# Fitting a helical minibinder to a transglutaminase-like protein

The site on this transglutaminase-like superfamily protein posed a problem of mixed chemistry: leucines, isoleucines and tyrosines lay among acidic and basic side chains. A binder had to cover nonpolar surface without stranding charges away from water or a partner.

Target sequence: MSLEFLNIANLLTKNQTLNQKIITLFYTVRDIPYGNIGSRNAIDVYKQNKGTCSGKHALLKELYVAIGVEVKEFIVMHSFNEIGVDFPKKVQQILDNTNIVDPHNFIKIKVNNQWLTIDATWNLQLKQFNFPINEIWNGNKSMPISVKCTNEVYETTQPEKLKKELIQKLPKKVQNQRLLFLKECTKWLDSV

Starting binder, 64 residues with two helices: MKTREELEDELIALRMRLQNLRRDLEIRRRRGGGRNSQYIFAILEEIVEVLKEIVEVLREMARQ

Predicted starting complex, target first:
Amino acid sequence: MSLEFLNIANLLTKNQTLNQKIITLFYTVRDIPYGNIGSRNAIDVYKQNKGTCSGKHALLKELYVAIGVEVKEFIVMHSFNEIGVDFPKKVQQILDNTNIVDPHNFIKIKVNNQWLTIDATWNLQLKQFNFPINEIWNGNKSMPISVKCTNEVYETTQPEKLKKELIQKLPKKVQNQRLLFLKECTKWLDSV
Amino acid sequence: MKTREELEDELIALRMRLQNLRRDLEIRRRRGGGRNSQYIFAILEEIVEVLKEIVEVLREMARQ
């Protein structure tokens, strides 16, 4: 019962059918620029127009729930070293020195009694750097998860709590280098 | 009477709608063909409406 996110969803999807709203909300959130803002709160992502997979999927989940779509939240473990992105030298050097393991957020939504995978992580502008972007979606089939997934996948109602626990299991050096990687990646992406 | 915060939220949503419309227009322009012209007109009309709404929000913010 979030009147704030219902109002936002209505502003974004004025005069659309439910199926059109679902598609519009995906593209709207997907194209929020990727970057770390120190908050994973859905409203902060909306107001600051920036977020990582955690915040962007928190926002997308709130918007879908507000229009009556059922949502499940997931974490998958992956390594940024394997994602195949054309990082600049400064960012790549972090990856060259450390395997940057990260819990990645994605969601599933129920459409026509089927659960569809949704991943709105990378904004379209990042195509020039080979990010694995979900460029086109017509609302009727699952899209690929936007990282190179491992078999370590979790469904959770508390993704921020689980993500914190998973990160805390990593070696301290990896935890510190992950934060540095995200900071430098955000700095780079803000400059493009 | 809308608060400043409500007007700011509306402006954010209008900018996002405009971004979506520009992306849709670019997709249709690249495909070409006569059958897309009615969709292009519809997108352009919506862009004009969104721009008018943006101007109205900005005018209301200026009156505060």
């Amino acid at each position: 019962m979030s009147l704030e996110f219902l109002n936002i969803a209505n502003l974004l999807t004025k005069n659309q059918t439910l199926n059109q709203k679902i598609i519009t909300l995906f593209y709207t959130v997907r194209d929020i620029p990727y970057g770390n803002i120190g908050s994973r709160n859905a409203i902060d992502v909306y107001k600051q127009n920036k977020g990582t997979c955690s915040g962007k999927h928190a926002l997308l989940k709130e918007l879908y729930v507000a229009i009556g779509v059922e949502v499940k939240e997931f974490i998958v473990m992956h390594s940024f070293n394997e994602i195949g992105v054309d990082f600049p030298k400064k960012v790549q050097q972090i990856l060259d020195n450390t395997n940057i393991v990260d819990p990645h957020n994605f969601i599933k939504i129920k459409v026509n009694n089927q659960w569809l995978t949704i991943d709105a992580t990378w904004n379209l502008q990042l195509k020039q750097f080979n990010f694995p972007i979900n460029e086109i979606w017509n609302g009727n089939k699952s899209m690929p998860i936007s990282v190179k997934c491992t078999n370590e996948v979790y469904e959770t109602t508390q993704p921020e709590k689980l993500k914190k626990e998973l990160i805390q299991k990593l070696p301290k050096k990896v935890q510190n280098q992950r934060l540095l990687f995200l900071k430098e990646c955000t700095k780079w992406l803000d400059s493009v | 009477m809308k608060t400043r915060e409500e007007l700011e939220d509306e402006l954010i949503a209008l900018r996002m709608r405009l971004q979506n419309l520009r992306r849709d227009l670019e997709i249709r322009r690249r495909r070409g063909g006569g059958r897309n012209s009615q969709y292009i007109f519809a997108i352009l009309e919506e862009i004009v409406e969104v721009l008018k709404e943006i101007v109205e929000v900005l005018r209301e913010m200026a009156r505060q």

Binding was never measured, and all structures and outcomes described here were computed predictions. Each candidate was built on the running best, initially the starting binder, and compared with it. Headings name binder residues.

## Leucine in place of Asp9 and Arg15, arginine in place of Glu49

Together, these changes were expected to hurt. On the first helix, Leu9 packed against target Glu4, Tyr46 and Lys47, removing a like-charge pairing with Glu4 but sacrificing a salt bridge to Lys47. Position 15 lost a glancing contact with target Asn49, while position 49 had no lasting contact either way. No single change could be blamed.

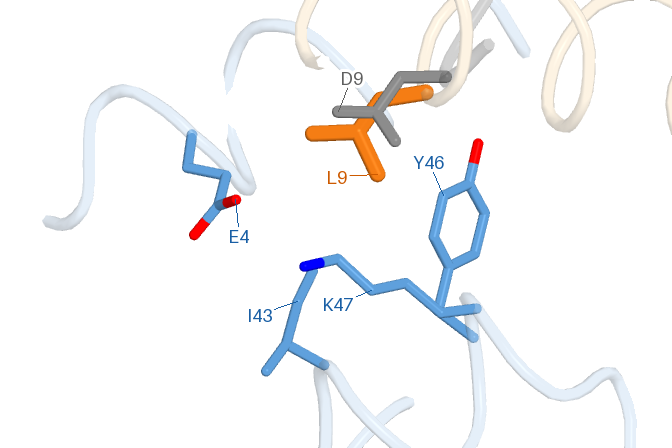
Leucine (orange) in place of Asp9 (gray), with target Glu4, Ile43, Tyr46 and Lys47 (blue). Dashes in these pictures mark polar contacts in a single prediction; the text follows the consensus of the predictions, so the two can differ.

## Glutamate in place of Arg17, glutamine in place of Asn20, histidine in place of Glu49

The predicted effect was strongly negative. Arg17 had rested against target Leu12, and Asn20 had hydrogen-bonded to target Thr28. Reversing one's charge and lengthening the other may have disrupted the middle of the interface, but the candidate could not be placed reliably, leaving its contacts unknown.

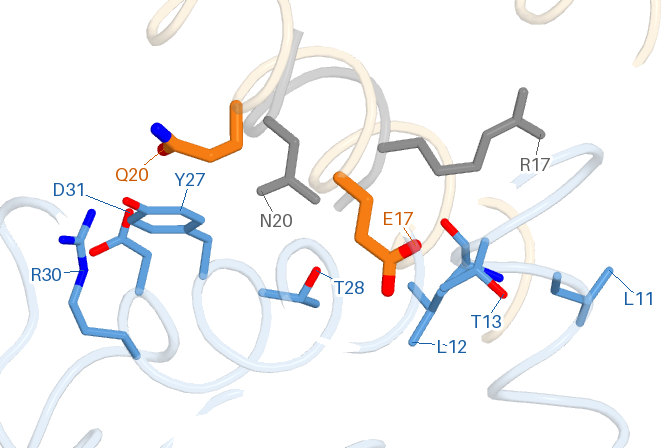
Glutamate in place of Arg17 and glutamine in place of Asn20, overlaid on the earlier pose near target Leu12 and Thr28.

## Glycine in place of Ala13, methionine in place of Arg23

This candidate was expected to be a far weaker binder, and its position on the target was uncertain. Ala13 had nestled against target Leu11 and Leu12, while Arg23 had touched target Tyr27 and formed a salt bridge with target Asp31. Glycine removes a methyl group and loosens helices, and methionine carries no charge, so either could have mattered.

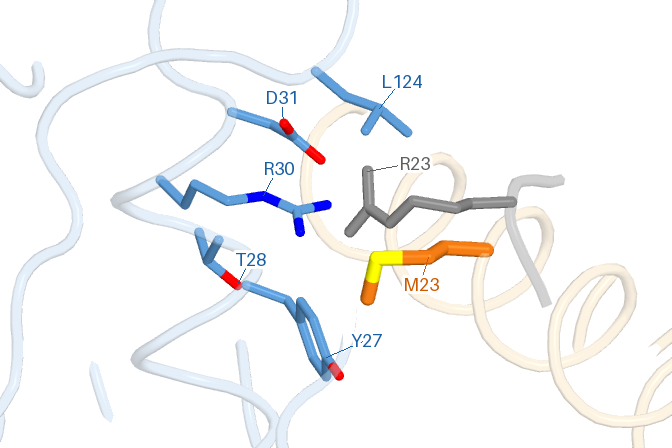
Methionine in place of Arg23, with target Tyr27, Arg30 and Asp31.

## Threonine in place of Glu5, histidine in place of Arg23

The pair was expected to hurt. Position 5 lost its salt bridge to target Lys47, and His23 touched target Leu124 instead of Tyr27 and Asp31. Elsewhere, binder Asp9 gained packing against target Ile8, but binder Glu53 lost its bridge to target Lys14. The new packing apparently did not repay the lost charge pairs.

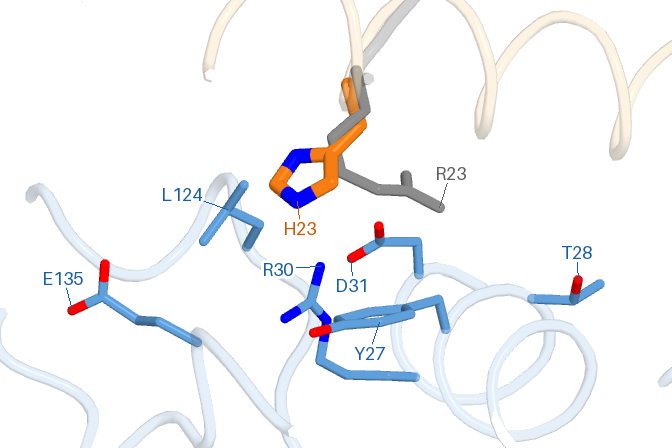
Histidine in place of Arg23, with target Tyr27, Asp31 and Leu124.

## Aspartate in place of Glu5, threonine in place of Val57

The predicted effect was positive, and this candidate replaced the starting binder as the running best. The shorter Asp5 only grazed target Lys47, where glutamate had formed a salt bridge. Position 57, on the second helix, held no contact before or after. These contacts did not explain the gain.

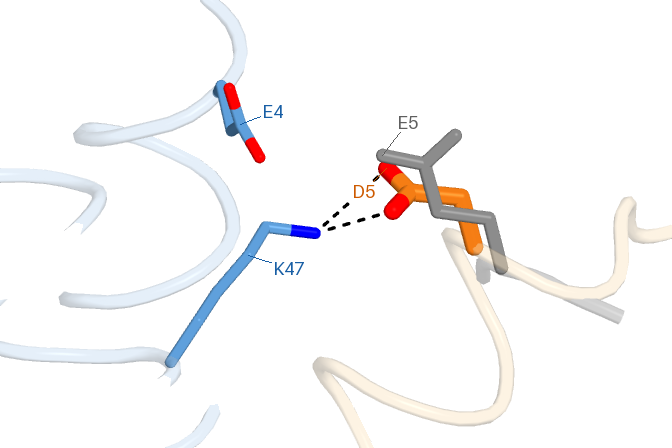
Aspartate in place of Glu5, with target Glu4 and Lys47.

## Glutamate in place of Arg17, lysine in place of Arg23

These changes were expected to hurt badly, and no dependable arrangement emerged. Glutamate might have seemed suited to nearby target Lys14, and lysine preserved the charge facing target Asp31. However, the arginines had also packed against target Leu12, Tyr27 and Leu124, suggesting that charge alone was an incomplete guide.

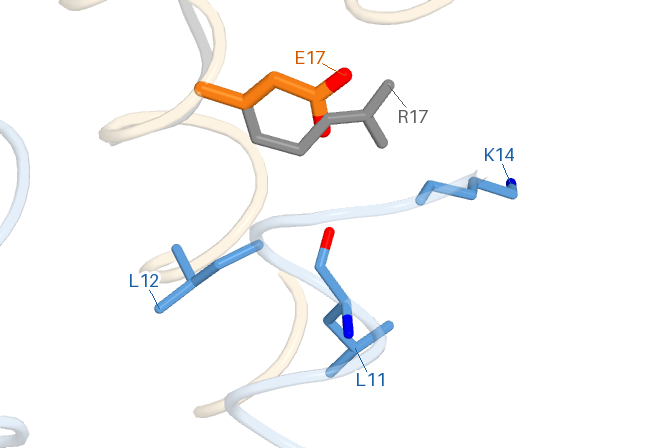
Glutamate in place of Arg17, overlaid on the earlier pose near target Leu11, Leu12 and Lys14.

## Isoleucine in place of Asp9, aspartate in place of Glu10, alanine in place of Arg63

The result was expected to be a weaker binder. Ile9 traded the salt bridge with target Lys47 for broader packing that included target Ile8. Asp10 gained a hydrogen bond to target Asn7, and binder Arg17 gained one to the backbone of target Lys14. Position 63 remained outside the interface. The lost bridge, or aspartate's poor fit in a helix at position 10, may have outweighed these additions.

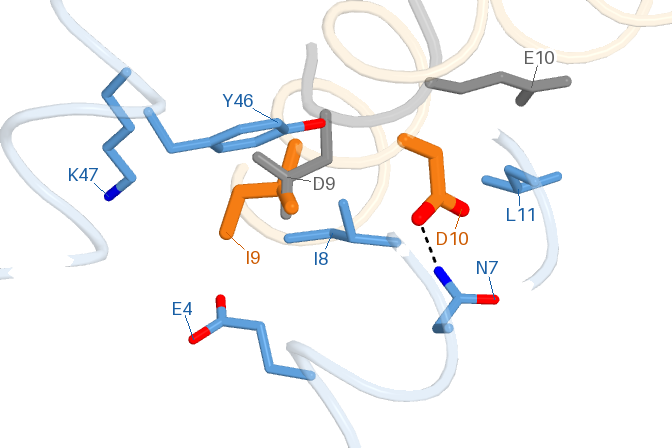
Isoleucine in place of Asp9 and aspartate in place of Glu10, with target Asn7, Ile8, Leu11 and Lys47.

## Valine in place of Phe41, aspartate in place of Glu46

The predicted effect was roughly neutral, and the running best stood. Neither of these second-helix positions engaged the target before or after, consistent with the outcome.

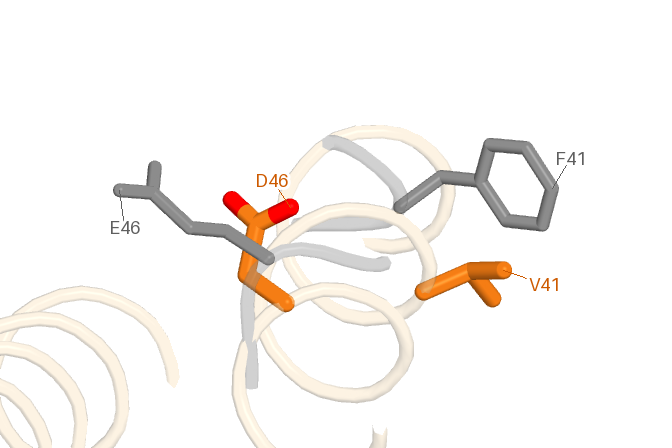
Valine in place of Phe41 and aspartate in place of Glu46, with no target residue nearby.

## Leucine in place of Asp9, lysine in place of Arg22, methionine in place of Asp24

This combination was expected to help, and all three changes were carried forward. Leu9 lay against target Glu4, Ile43, Tyr46 and Lys47, keeping the backbone hydrogen bond to Tyr46. Positions 22 and 24 made no lasting contact, and binder Arg17 lost its packing against target Leu12.

Covering nonpolar surface and removing an acid beside target Glu4 plausibly compensated for the lost salt bridge. Yet the same leucine had appeared in the unfavorable first candidate, so the surrounding changes evidently mattered.

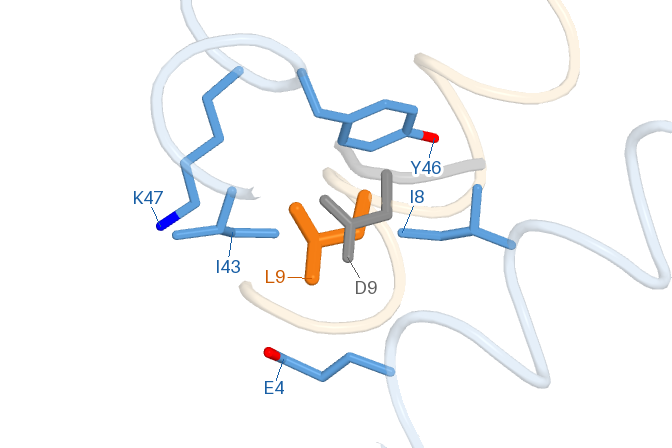
Leucine in place of Asp9, with target Glu4, Ile8, Ile43, Tyr46 and Lys47.

## Tryptophan in place of Ala13 and Arg17

A much weaker binder was expected, with no trustworthy placement on the target. Ala13 had sat close against target Leu11, Leu12 and Tyr46, and Arg17 had leaned on target Lys14. There was probably too little room for a bulky indole at position 13, although that change was not tested alone.

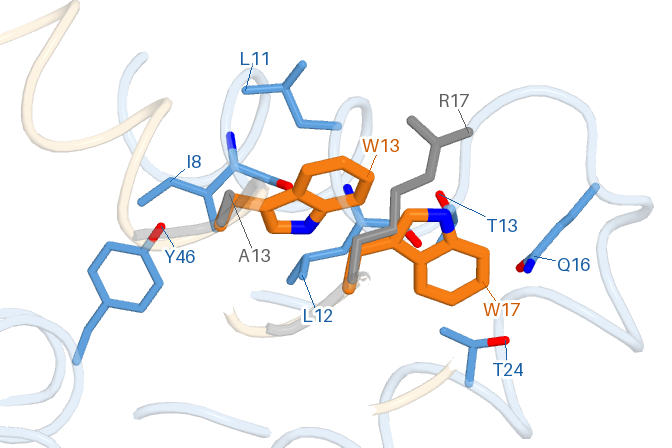
Tryptophan in place of Ala13 and Arg17, overlaid on the earlier pose near target Leu11, Leu12 and Tyr46.

## Valine in place of Ala13, isoleucine in place of Arg23

Here the predicted effect was sharply negative, and the binding geometry was unresolved. Valine may have crowded the target leucines around Ala13, while isoleucine lacked the reach that had brought Arg23 to target Tyr27. Both also branch near the backbone, which helices accommodate less readily.

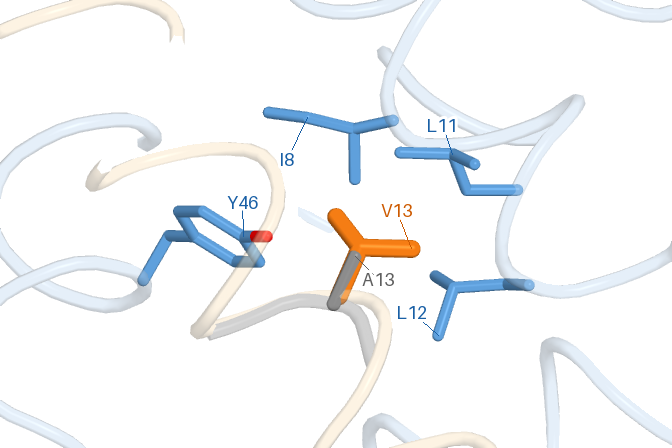
Valine in place of Ala13, overlaid on the earlier pose near target Ile8, Leu11, Leu12 and Tyr46.

## Arginine in place of Asp5, glutamate in place of Ile27

This candidate was expected to be a stronger binder and became the running best. Asp5 had by then no persistent contact, whereas Arg5 formed a salt bridge with target Glu4, despite lying near positively charged target Lys47. Position 27 stayed out of contact. The new bridge offered a likely explanation, though Glu27 could have contributed indirectly.

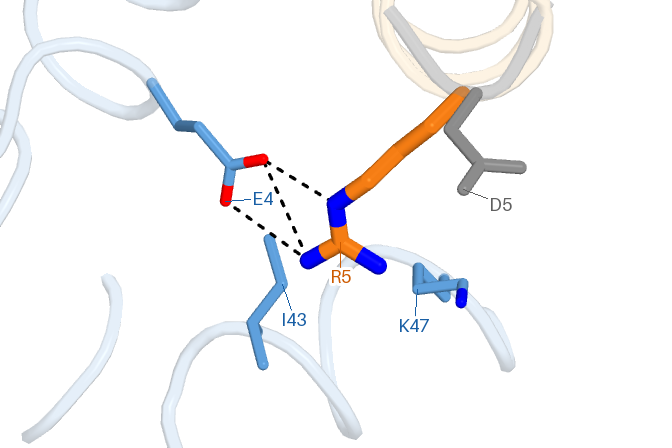
Arginine in place of Asp5, with target Glu4, Ile43 and Lys47.

## Phenylalanine in place of Leu9, methionine in place of Arg17, glutamate in place of Arg23

The three changes were expected to hurt greatly, leaving no reliable model of the complex. A rigid ring may have fitted poorly where Leu9 met target Ile43 and Tyr46. Methionine's side chain could not donate Arg17's hydrogen bond to the backbone of target Leu11, and Glu23 risked repulsion from target Asp31.

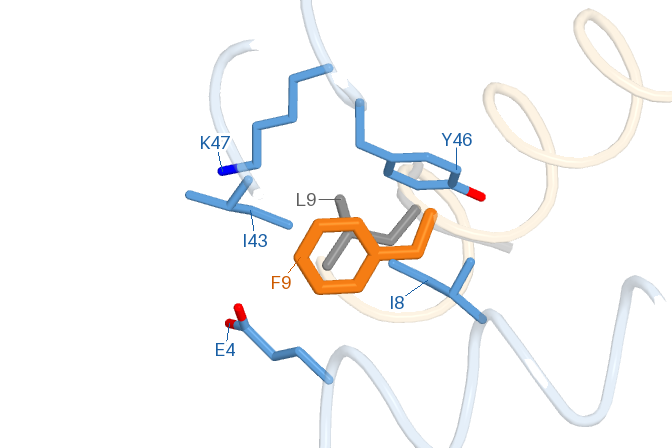
Phenylalanine in place of Leu9, with target Glu4, Ile43, Tyr46 and Lys47.

## Alanine in place of Arg30 and Asn36

The predicted effect was negative. Neither binder position, one on each helix, held a target contact before or after, so the interface offered no direct explanation.

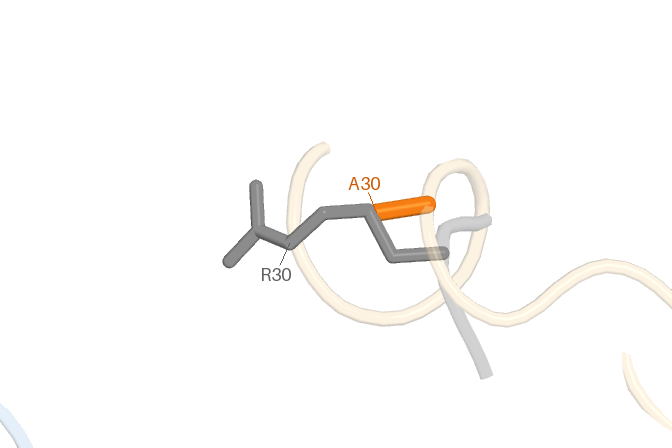
Alanine in place of binder Arg30, with no target residue nearby.

## Tyrosine in place of Arg17, asparagine in place of Arg23

This pair was expected to make a far weaker binder, whose placement remained uncertain. Arg17 had stretched across target Leu11, Leu12 and Lys14 while donating a hydrogen bond, and Arg23 had met target Tyr27. A stiff ring and a short amide probably could not reproduce the contacts of two long, flexible side chains.

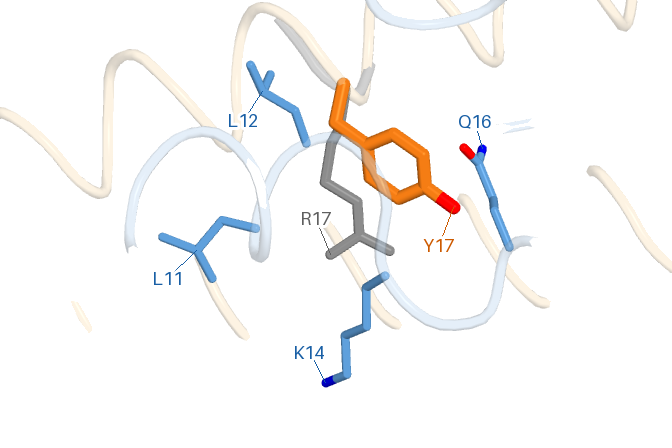
Tyrosine in place of Arg17, overlaid on the earlier pose near target Leu11, Leu12 and Lys14.

## Methionine in place of Arg4 and Ile47

These changes were expected to make little difference and were not kept. Neither position 4 on the first helix nor position 47 on the second engaged the target with either side chain.

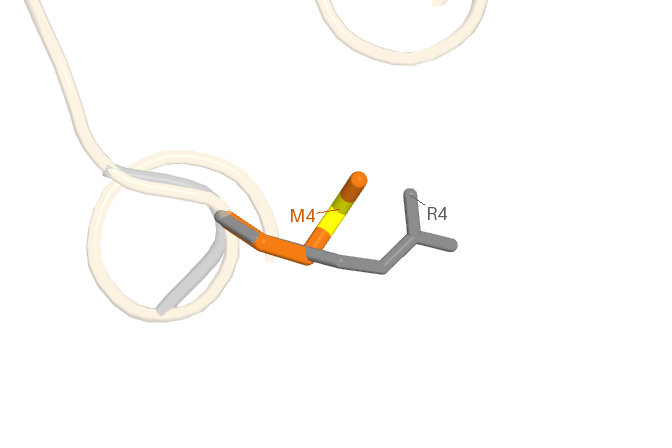
Methionine in place of Arg4, with no target residue nearby.

## The overall best and what the predictions favored

The overall best was the twelfth candidate, which had accumulated Arg5, Leu9, Lys22, Met24, Glu27 and Thr57. It was expected to be a far stronger binder than the start, and its interface was predicted with confidence.

Final sequence: MKTRRELELELIALRMRLQNLKRMLEERRRRGGGRNSQYIFAILEEIVEVLKEIVETLREMARQ

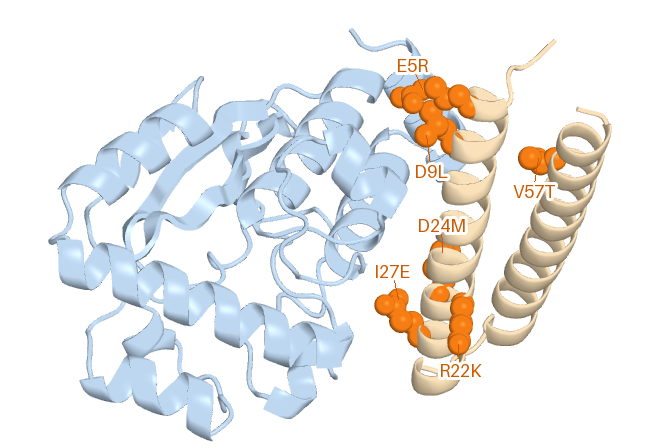
The final complex, with the target pale blue, the binder pale orange and side chains differing from the start as orange spheres.

The predictions favored a first helix with a nonpolar core of Leu9, Ile12, Ala13 and Met16, gathered around target Tyr46 and extending to target Leu11, Leu12, Ile32 and Ile43. Polar partners lined the edges: binder Arg5 with target Glu4, binder Asn20 with target Thr28, and second-helix Glu53 with target Lys14. The roles of binder Ile12, Met16 and Glu53 rested on contacts alone, since they were never changed.

The favored designs also kept a small alanine at position 13 and long arginines at 17 and 23. Every candidate that replaced any of them fared worse, usually much worse, although each carried several changes. The predictions thus argued against glycine or added bulk at 13, against exchanging either arginine, and against assuming that more contacts, or changes outside the interface, were necessarily harmless.